Substitutions in a nanobody directed at a macro domain-containing protein

The target is a macro domain-containing protein, with the sequence: MMSNEATEIFVFGSNLAGIHGAGAARFAVQQHGAIYGQGIGFQGRSYGIPTKDHKLETLPLSEIERHVEDFLEFARDHDELTFYVTPIGCGLAGYRRPQIRPMFEDMPANCRFAETWEDEE

The starting nanobody, numbered sequentially along its chain, is: ELQLVESGGGLVQAGGSLTVSCAASGFTIGSTTMGWSRQAPGKERELVAAIYDDGKTYYADTVKGRFTISRDNAKNTLYLQMNSLKPEDTAMYYCAAFLDRGGYYDDDYLTYWGQGTQVTVSG

Predicted starting complex, target first:
Amino acid sequence: MMSNEATEIFVFGSNLAGIHGAGAARFAVQQHGAIYGQGIGFQGRSYGIPTKDHKLETLPLSEIERHVEDFLEFARDHDELTFYVTPIGCGLAGYRRPQIRPMFEDMPANCRFAETWEDEE
Amino acid sequence: ELQLVESGGGLVQAGGSLTVSCAASGFTIGSTTMGWSRQAPGKERELVAAIYDDGKTYYADTVKGRFTISRDNAKNTLYLQMNSLKPEDTAMYYCAAFLDRGGYYDDDYLTYWGQGTQVTVSG
Repeated sequence: MMSNEATEIFVFGSNLAGIHGAGAARFAVQQHGAIYGQGIGFQGRSYGIPTKDHKLETLPLSEIERHVEDFLEFARDHDELTFYVTPIGCGLAGYRRPQIRPMFEDMPANCRFAETWEDEE
Repeated sequence: ELQLVESGGGLVQAGGSLTVSCAASGFTIGSTTMGWSRQAPGKERELVAAIYDDGKTYYADTVKGRFTISRDNAKNTLYLQMNSLKPEDTAMYYCAAFLDRGGYYDDDYLTYWGQGTQVTVSG
């Protein structure tokens, strides 16, 4: 009998400094083992995709897309894990879902979108 | 009404020490991630320290080992103790709060409400 609990990874929008001070990043620290000071990548039972720089200013879409590409490569390399992808960059970072969602077009089958991708803006 | 009032800045000699303070009203700093940012002339604002609701701290590499962030929850006041000051530390210092809209789905948001307090370090 297999347990599914240990394989679910919370994917959240972060800042490059890994401040994790509020919102999804703070929640990731509290509930999913995210690491203070780590802005990028796999951490505990979570994965940080930067959407803000070290000054908590919003990154350009082209830079966010590069971080999303890195995430997708990581997800393809870890098919034993399931990734729960939140609408990164669409909160206080200020982008709309149609600007971000296309970056995930080629996501592998072990990734799934959170329900909040369907929220109207 | 939310307010942050910075104080304690001044002129100090290189190698000296100074403490700046931030009195908060309208919210409880002990339940909020709080920070200090600075802005030198001609430069962008830089977050130099933060303190989380669980008591853990963050420091930028440029100040690590020299600056200490702390708070007094009874006074609702945030502090930054600055030691071994350098001319490069000269800046306007701002108190900041990390806020969200009551959910775990948004990115961090850093808010500044005060006028800042000037720290000038002369060599």

All structures and binding effects described here are computed predictions rather than measurements.

Round 1. Predicted binding strength for the p.Leu110Phe variant seems lower than for the starting baseline. Leu110, in the binder's CDR3, has no stable target contact, and the larger phenylalanine only grazes target Leu92. Binder Asp108 gains packing against target Ala22, so the contacts do not explain the decline. Leucine stays.

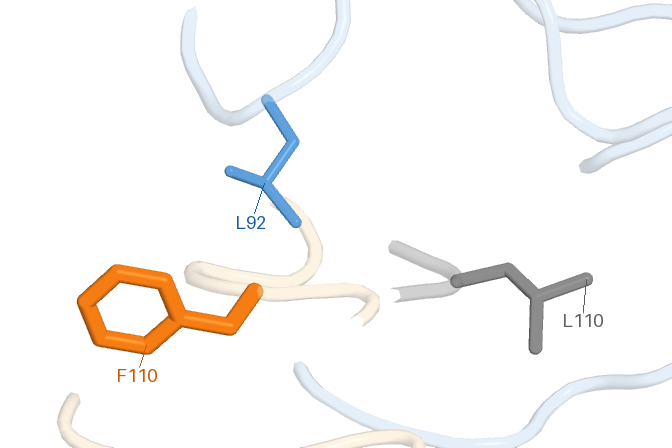
The p.Leu110Phe site near target Leu92, with the old binder overlaid on the new pose, the old side chain gray, the new one orange and the target residue blue. Only one of the repeated predictions is pictured each time, with dashes for its possible hydrogen bonds; the discussion ignores those that don't recur across predictions.

Round 2. If p.Thr33His is introduced into CDR1, binding is predicted to improve. Histidine keeps threonine's packing and hydrogen bond with the backbone of target Gly21, and adds both packing and a hydrogen bond with target Tyr36. Its polar ring plausibly helps by bridging these two loop residues. Elsewhere, binder Leu47 also gains contact with target Tyr36, while binder Glu44 trades its salt bridge with target Lys55 for packing against target His54. This variant becomes the baseline.

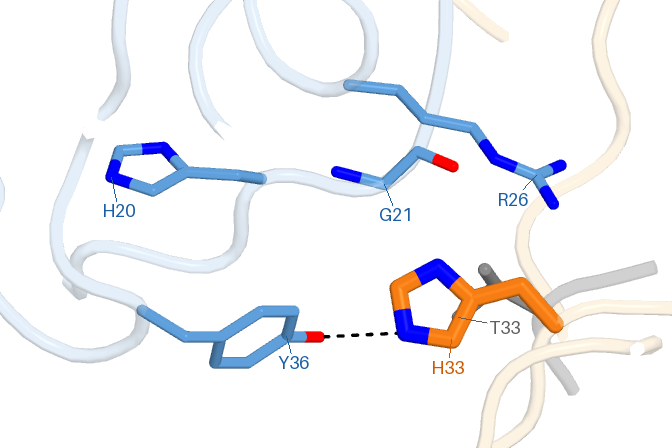
The p.Thr33His site with target His20, Gly21, Arg26 and Tyr36.

Round 3. Carrying p.Arg101Gly, the nanobody is expected to be a weaker binder than the baseline. This CDR3 arginine rests against target Leu92, which glycine scarcely reaches. Despite some new contacts elsewhere, binder His33 loses its hydrogen bond to target Gly21, and binder Tyr104 leaves target Phe27. Removing the long side chain may both sacrifice packing and loosen the loop. Arg101 is retained.

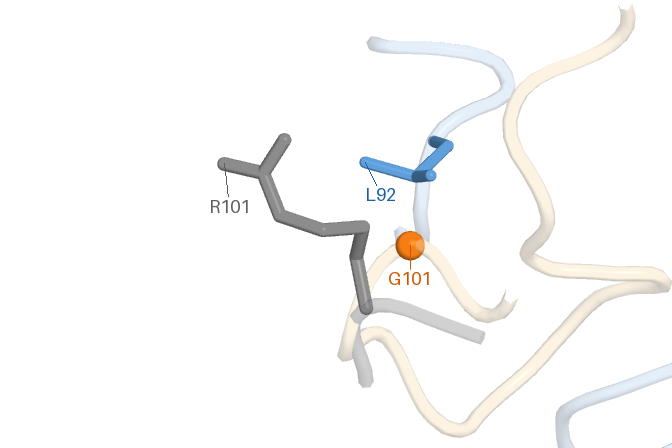
The p.Arg101Gly site with target Leu92.

Round 4. Predicted binding strength for p.Phe98Leu + p.Arg101Gly is far lower than for the baseline. In the baseline CDR3, Phe98 lies against target Ile19, Gly21 and Leu56, and Arg101 against target Leu92. The variant cannot be placed reliably on the target, so its contacts are unknown. The pair fares worse than glycine alone, but that does not reveal how leucine behaves by itself. Neither substitution is kept.

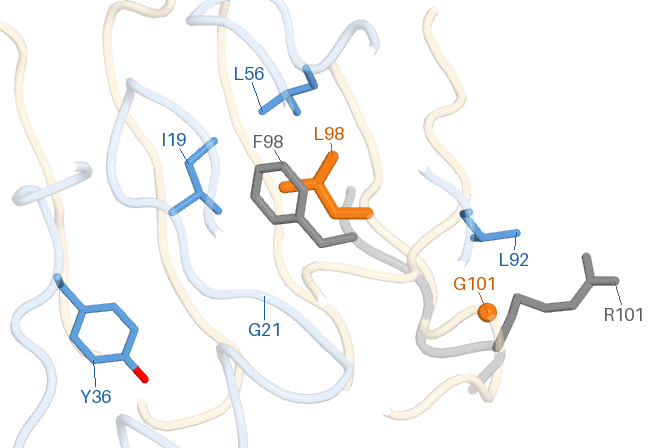
The p.Phe98Leu + p.Arg101Gly sites with target Ile19, Gly21, Leu56 and Leu92.

Round 5. If p.Tyr52Asn + p.Asp106Ser is introduced, binding is predicted to weaken. In CDR2, Tyr52 hydrogen-bonds to the backbone of target His20 and lies against target Arg26 and Tyr36, whereas the smaller asparagine holds no lasting contact. In CDR3, serine preserves aspartate's main-chain hydrogen bond with target Ala24. The missing aromatic ring is the likelier cause, although the two changes are not separated here. The baseline stands.

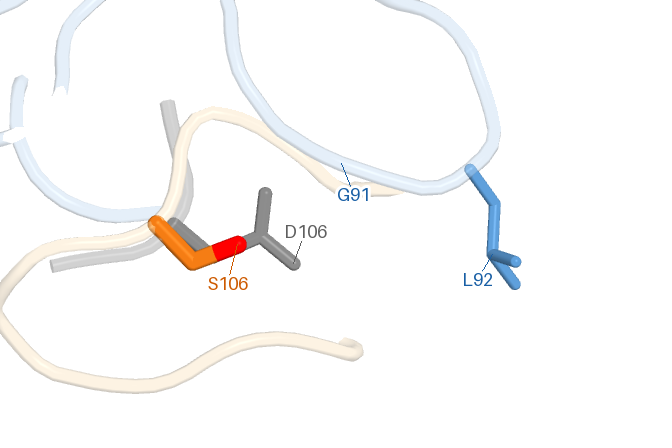
The p.Asp106Ser site with target Gly91 and Leu92.

Round 6. Carrying p.His33Leu, the nanobody is expected to bind far more weakly than the baseline. No dependable binding geometry emerges. Leucine offers similar bulk, but its side chain cannot form histidine's hydrogen bonds to target Gly21 and Tyr36, which suggests that this CDR1 position needs polarity as well as size. His33 remains.

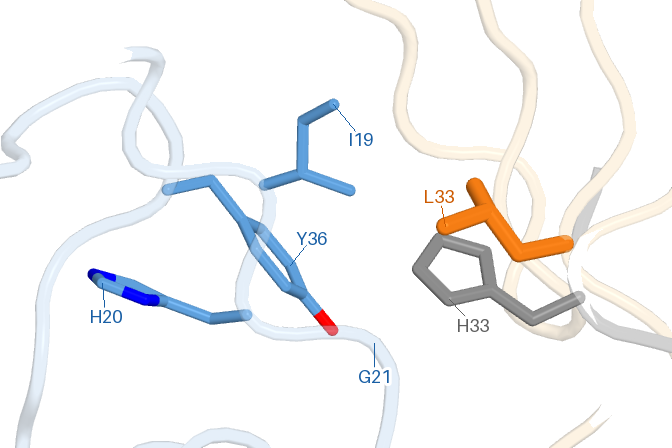
The p.His33Leu site with target Ile19, His20, Gly21 and Tyr36.

Round 7. Computed binding strength for p.Asp108Val + p.Leu110Trp is far below that of the baseline. In CDR3, Asp108 forms a salt bridge with target Lys52 and hydrogen bonds to the backbone of target Leu92 and Ala93, while binder Leu110 now contacts that same leucine. Valine cannot supply those polar interactions, and tryptophan may crowd the loop. With no reliable model of the complex, either or both could be responsible, and both are discarded.

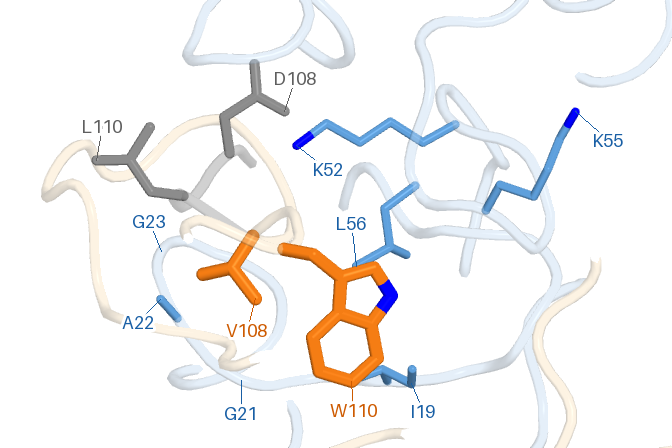
The p.Asp108Val + p.Leu110Trp sites with target Gly21, Ala22, Lys52 and Leu56.

Round 8. If p.Tyr58Phe + p.Tyr105Arg is introduced, binding is predicted to improve. In CDR2, phenylalanine keeps tyrosine's contact with target Tyr36 and adds one with Val29, in a target helix. In CDR3, arginine exchanges tyrosine's packing against target Thr116 for packing and a salt bridge with target Asp119. Either the nonpolar contact or the charge pairing could account for the gain. Both substitutions enter the baseline.

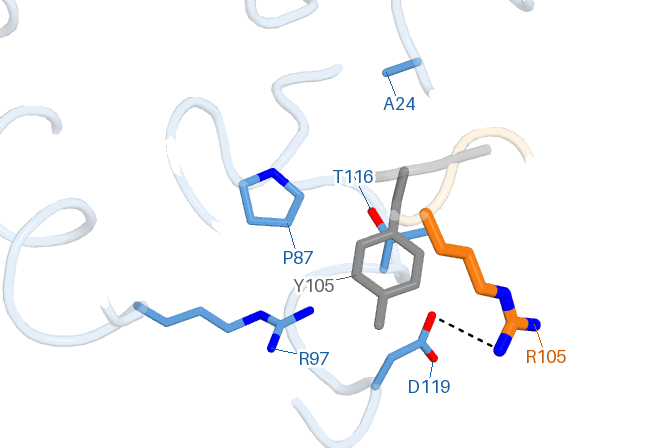
The p.Tyr105Arg site with target Arg97, Thr116 and Asp119.

Round 9. Carrying the reversion p.Phe58Tyr, the nanobody is expected to be a weaker binder than the baseline. Restoring the hydroxyl preserves contact with target Tyr36 but loses target Val29. This isolates a benefit of phenylalanine, probably because a nonpolar ring edge suits the valine better. Phe58 is kept.

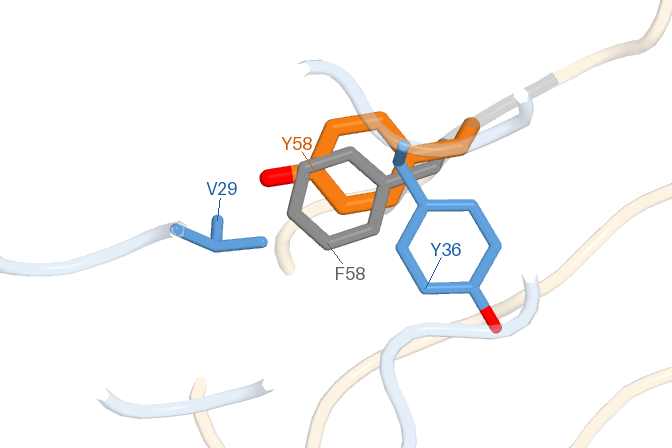
The p.Phe58Tyr site with target Val29 and Tyr36.

Round 10. Predicted binding strength for the reversion p.Arg105Tyr seems level with the baseline. Tyrosine gives up the salt bridge to target Asp119 and settles against target Thr86 and Thr116. The charge pair apparently offers no advantage over this packing, leaving Phe58 as the likely source of the gain in round 8. The baseline keeps Arg105.

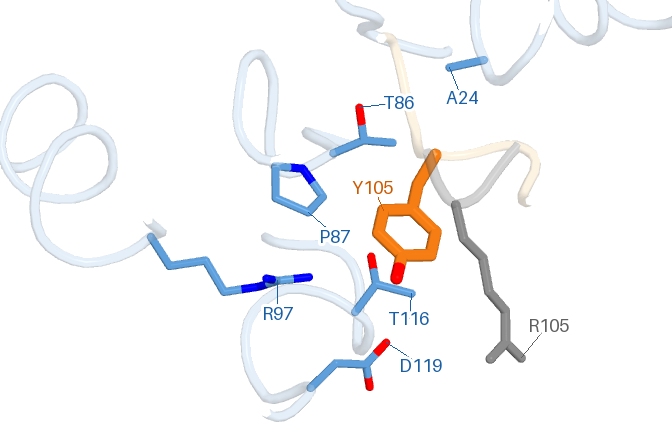
The p.Arg105Tyr site with target Thr86, Thr116 and Asp119.

Round 11. If p.Asp108Arg is introduced, binding is predicted to weaken greatly. In this baseline, the CDR3 aspartate sits against target Gly91, whereas arginine only brushes target Leu92. The nanobody shifts, losing the hydrogen bond from its His33 to target Gly21 and the packing of its Leu47 and Tyr52 against target Ile19 and Val29, respectively. A long, positive side chain seems to fit poorly beside this target loop. Asp108 stays.

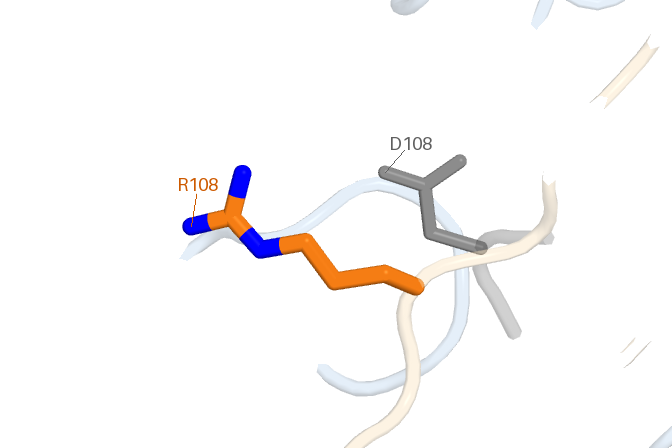
The p.Asp108Arg site, with the old binder overlaid on the new pose and no target residue near enough to draw.

Round 12. Carrying p.Phe58Met, the nanobody is expected to be a far weaker binder than the baseline. The phenylalanine ring contacts target Val29 and Tyr36, but the methionine variant yields no trustworthy complex. Since methionine is also nonpolar, the flat, rigid shape of the ring probably matters too. The substitution is dropped.

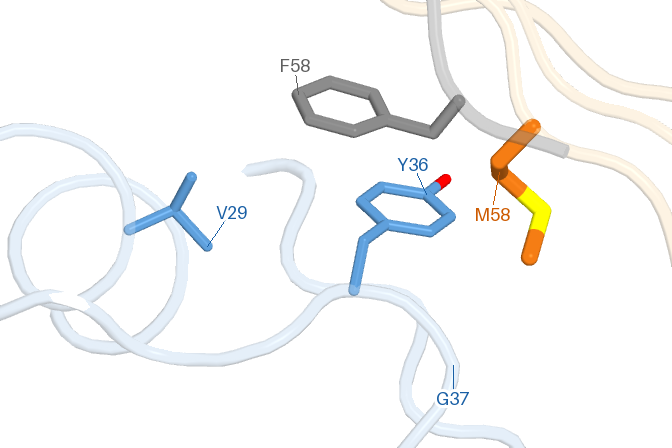
The p.Phe58Met site with target Val29, Tyr36 and Gly37.

Round 13. Predicted binding strength for the p.Phe98Leu variant seems higher than for the baseline. Leucine keeps the contacts with target Gly21 and Leu56 and exchanges target Ile19 for Ala22, while binder Asp100 gains a hydrogen bond to the backbone of target Gly23. The smaller side chain may seat CDR3 better on this glycine-rich loop, outweighing losses that include binder His33's bond to target Gly21 and binder Arg105's salt bridge. Leu98 joins the baseline. Its different showing in round 4 may reflect the accompanying Gly101 or the earlier background.

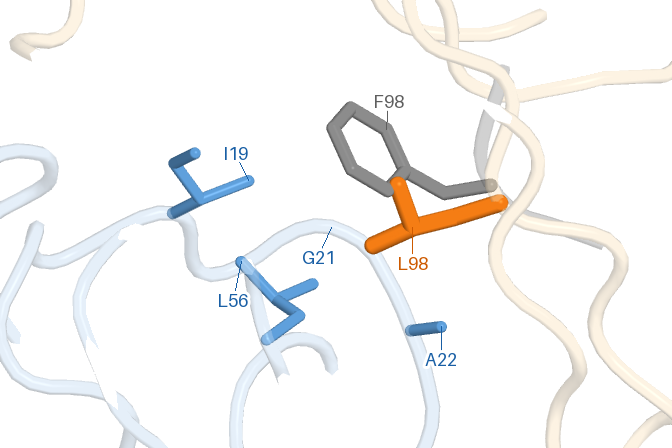
The p.Phe98Leu site with target Ile19, Gly21, Ala22 and Leu56.

Round 14. If p.His33Thr + p.Thr111Val is introduced, binding is predicted to weaken. Threonine at binder position 33 recovers the hydrogen bond to target Gly21 but forfeits both interactions with target Tyr36. At CDR3 position 111, valine contacts target Leu56 as threonine does. Together with round 2, this points to the loss of histidine, although an effect of valine cannot be excluded. Neither is adopted.

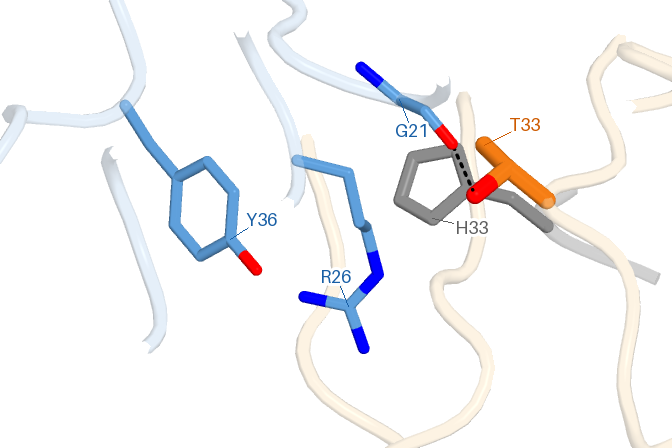
The p.His33Thr site with target Gly21, Arg26 and Tyr36.

Round 15. Carrying p.Asp106Ser, the nanobody is expected to bind about as well as the baseline. The CDR3 aspartate now only skims target Ala24, Pro87 and Cys90, and serine makes a main-chain hydrogen bond with that alanine. The negative charge thus seems dispensable, which further implicates p.Tyr52Asn in round 5, albeit on a different baseline. Asp106 is retained.

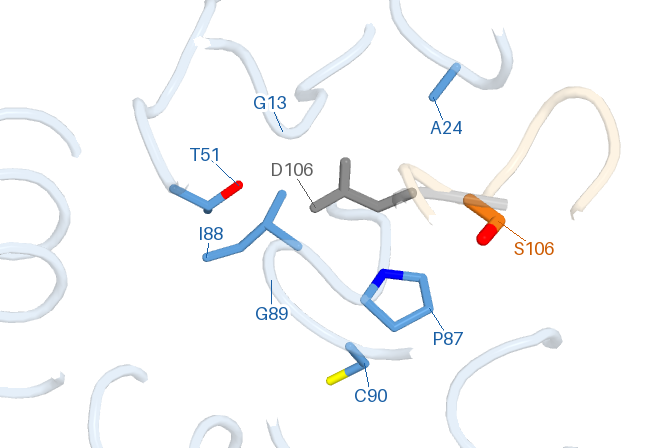
The p.Asp106Ser site with target Ala24, Pro87 and Cys90.

Round 16. Computed binding strength for p.Leu98Phe + p.Asp106Glu is far lower than for the baseline. The pair replaces the CDR3 leucine lying against target Gly21, Ala22 and Leu56 and lengthens an acidic side chain that makes only glancing contact. No reliable complex is obtained. Because earlier designs accommodate Phe98, glutamate or the combination may explain the size of the loss. The baseline is unchanged.

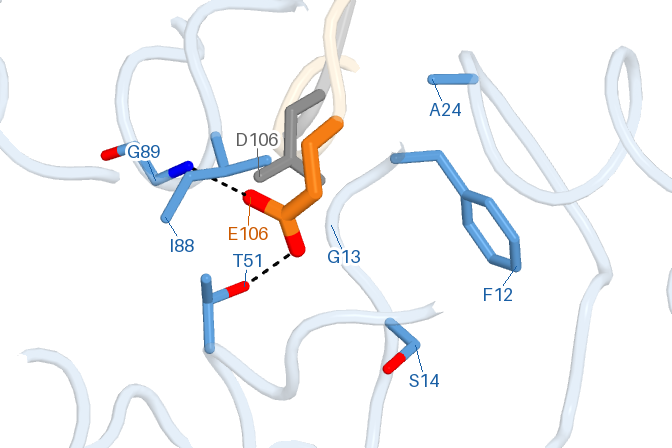
The p.Asp106Glu site with target Gly13, Ala24, Thr51 and Gly89.

The best design overall comes from round 13. It carries p.Thr33His + p.Tyr58Phe + p.Phe98Leu + p.Tyr105Arg and is predicted to bind far better than the starting nanobody.

Its sequence is: ELQLVESGGGLVQAGGSLTVSCAASGFTIGSTHMGWSRQAPGKERELVAAIYDDGKTFYADTVKGRFTISRDNAKNTLYLQMNSLKPEDTAMYYCAALLDRGGYRDDDYLTYWGQGTQVTVSG

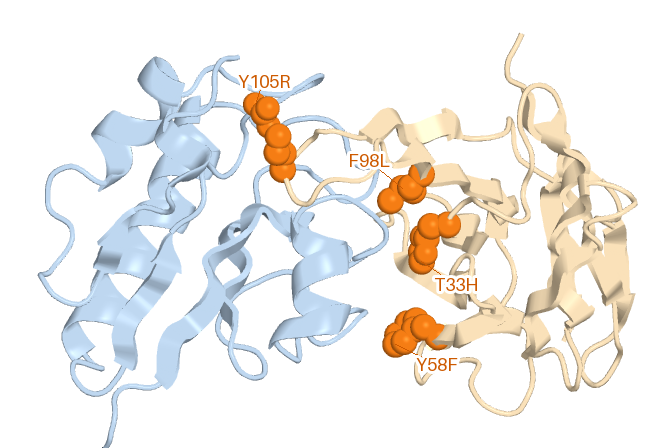
The final complex, with the target pale blue, the binder pale orange and the side chains that differ from the start as orange spheres.

The predictions favor a binder that surrounds target Tyr36 with rings: a hydrogen-bonding histidine at position 33, phenylalanine at 58 and probably tyrosine at 52. Along the target loop from Gly21 to Gly23, they favor leucine at binder position 98, with Asp100 bonding to the target backbone, while binder Arg101 rests against target Leu92. Binder position 105 accepts arginine or tyrosine, and 106 accepts aspartate or serine.

The predictions disfavor leucine or threonine at binder position 33, tyrosine or methionine at 58, glycine at 101, arginine in place of the short, acidic Asp108, and phenylalanine at 110. Asparagine at 52, glutamate at 106, valine at 108 and tryptophan at 110 also warrant caution, although each is tested only alongside another substitution.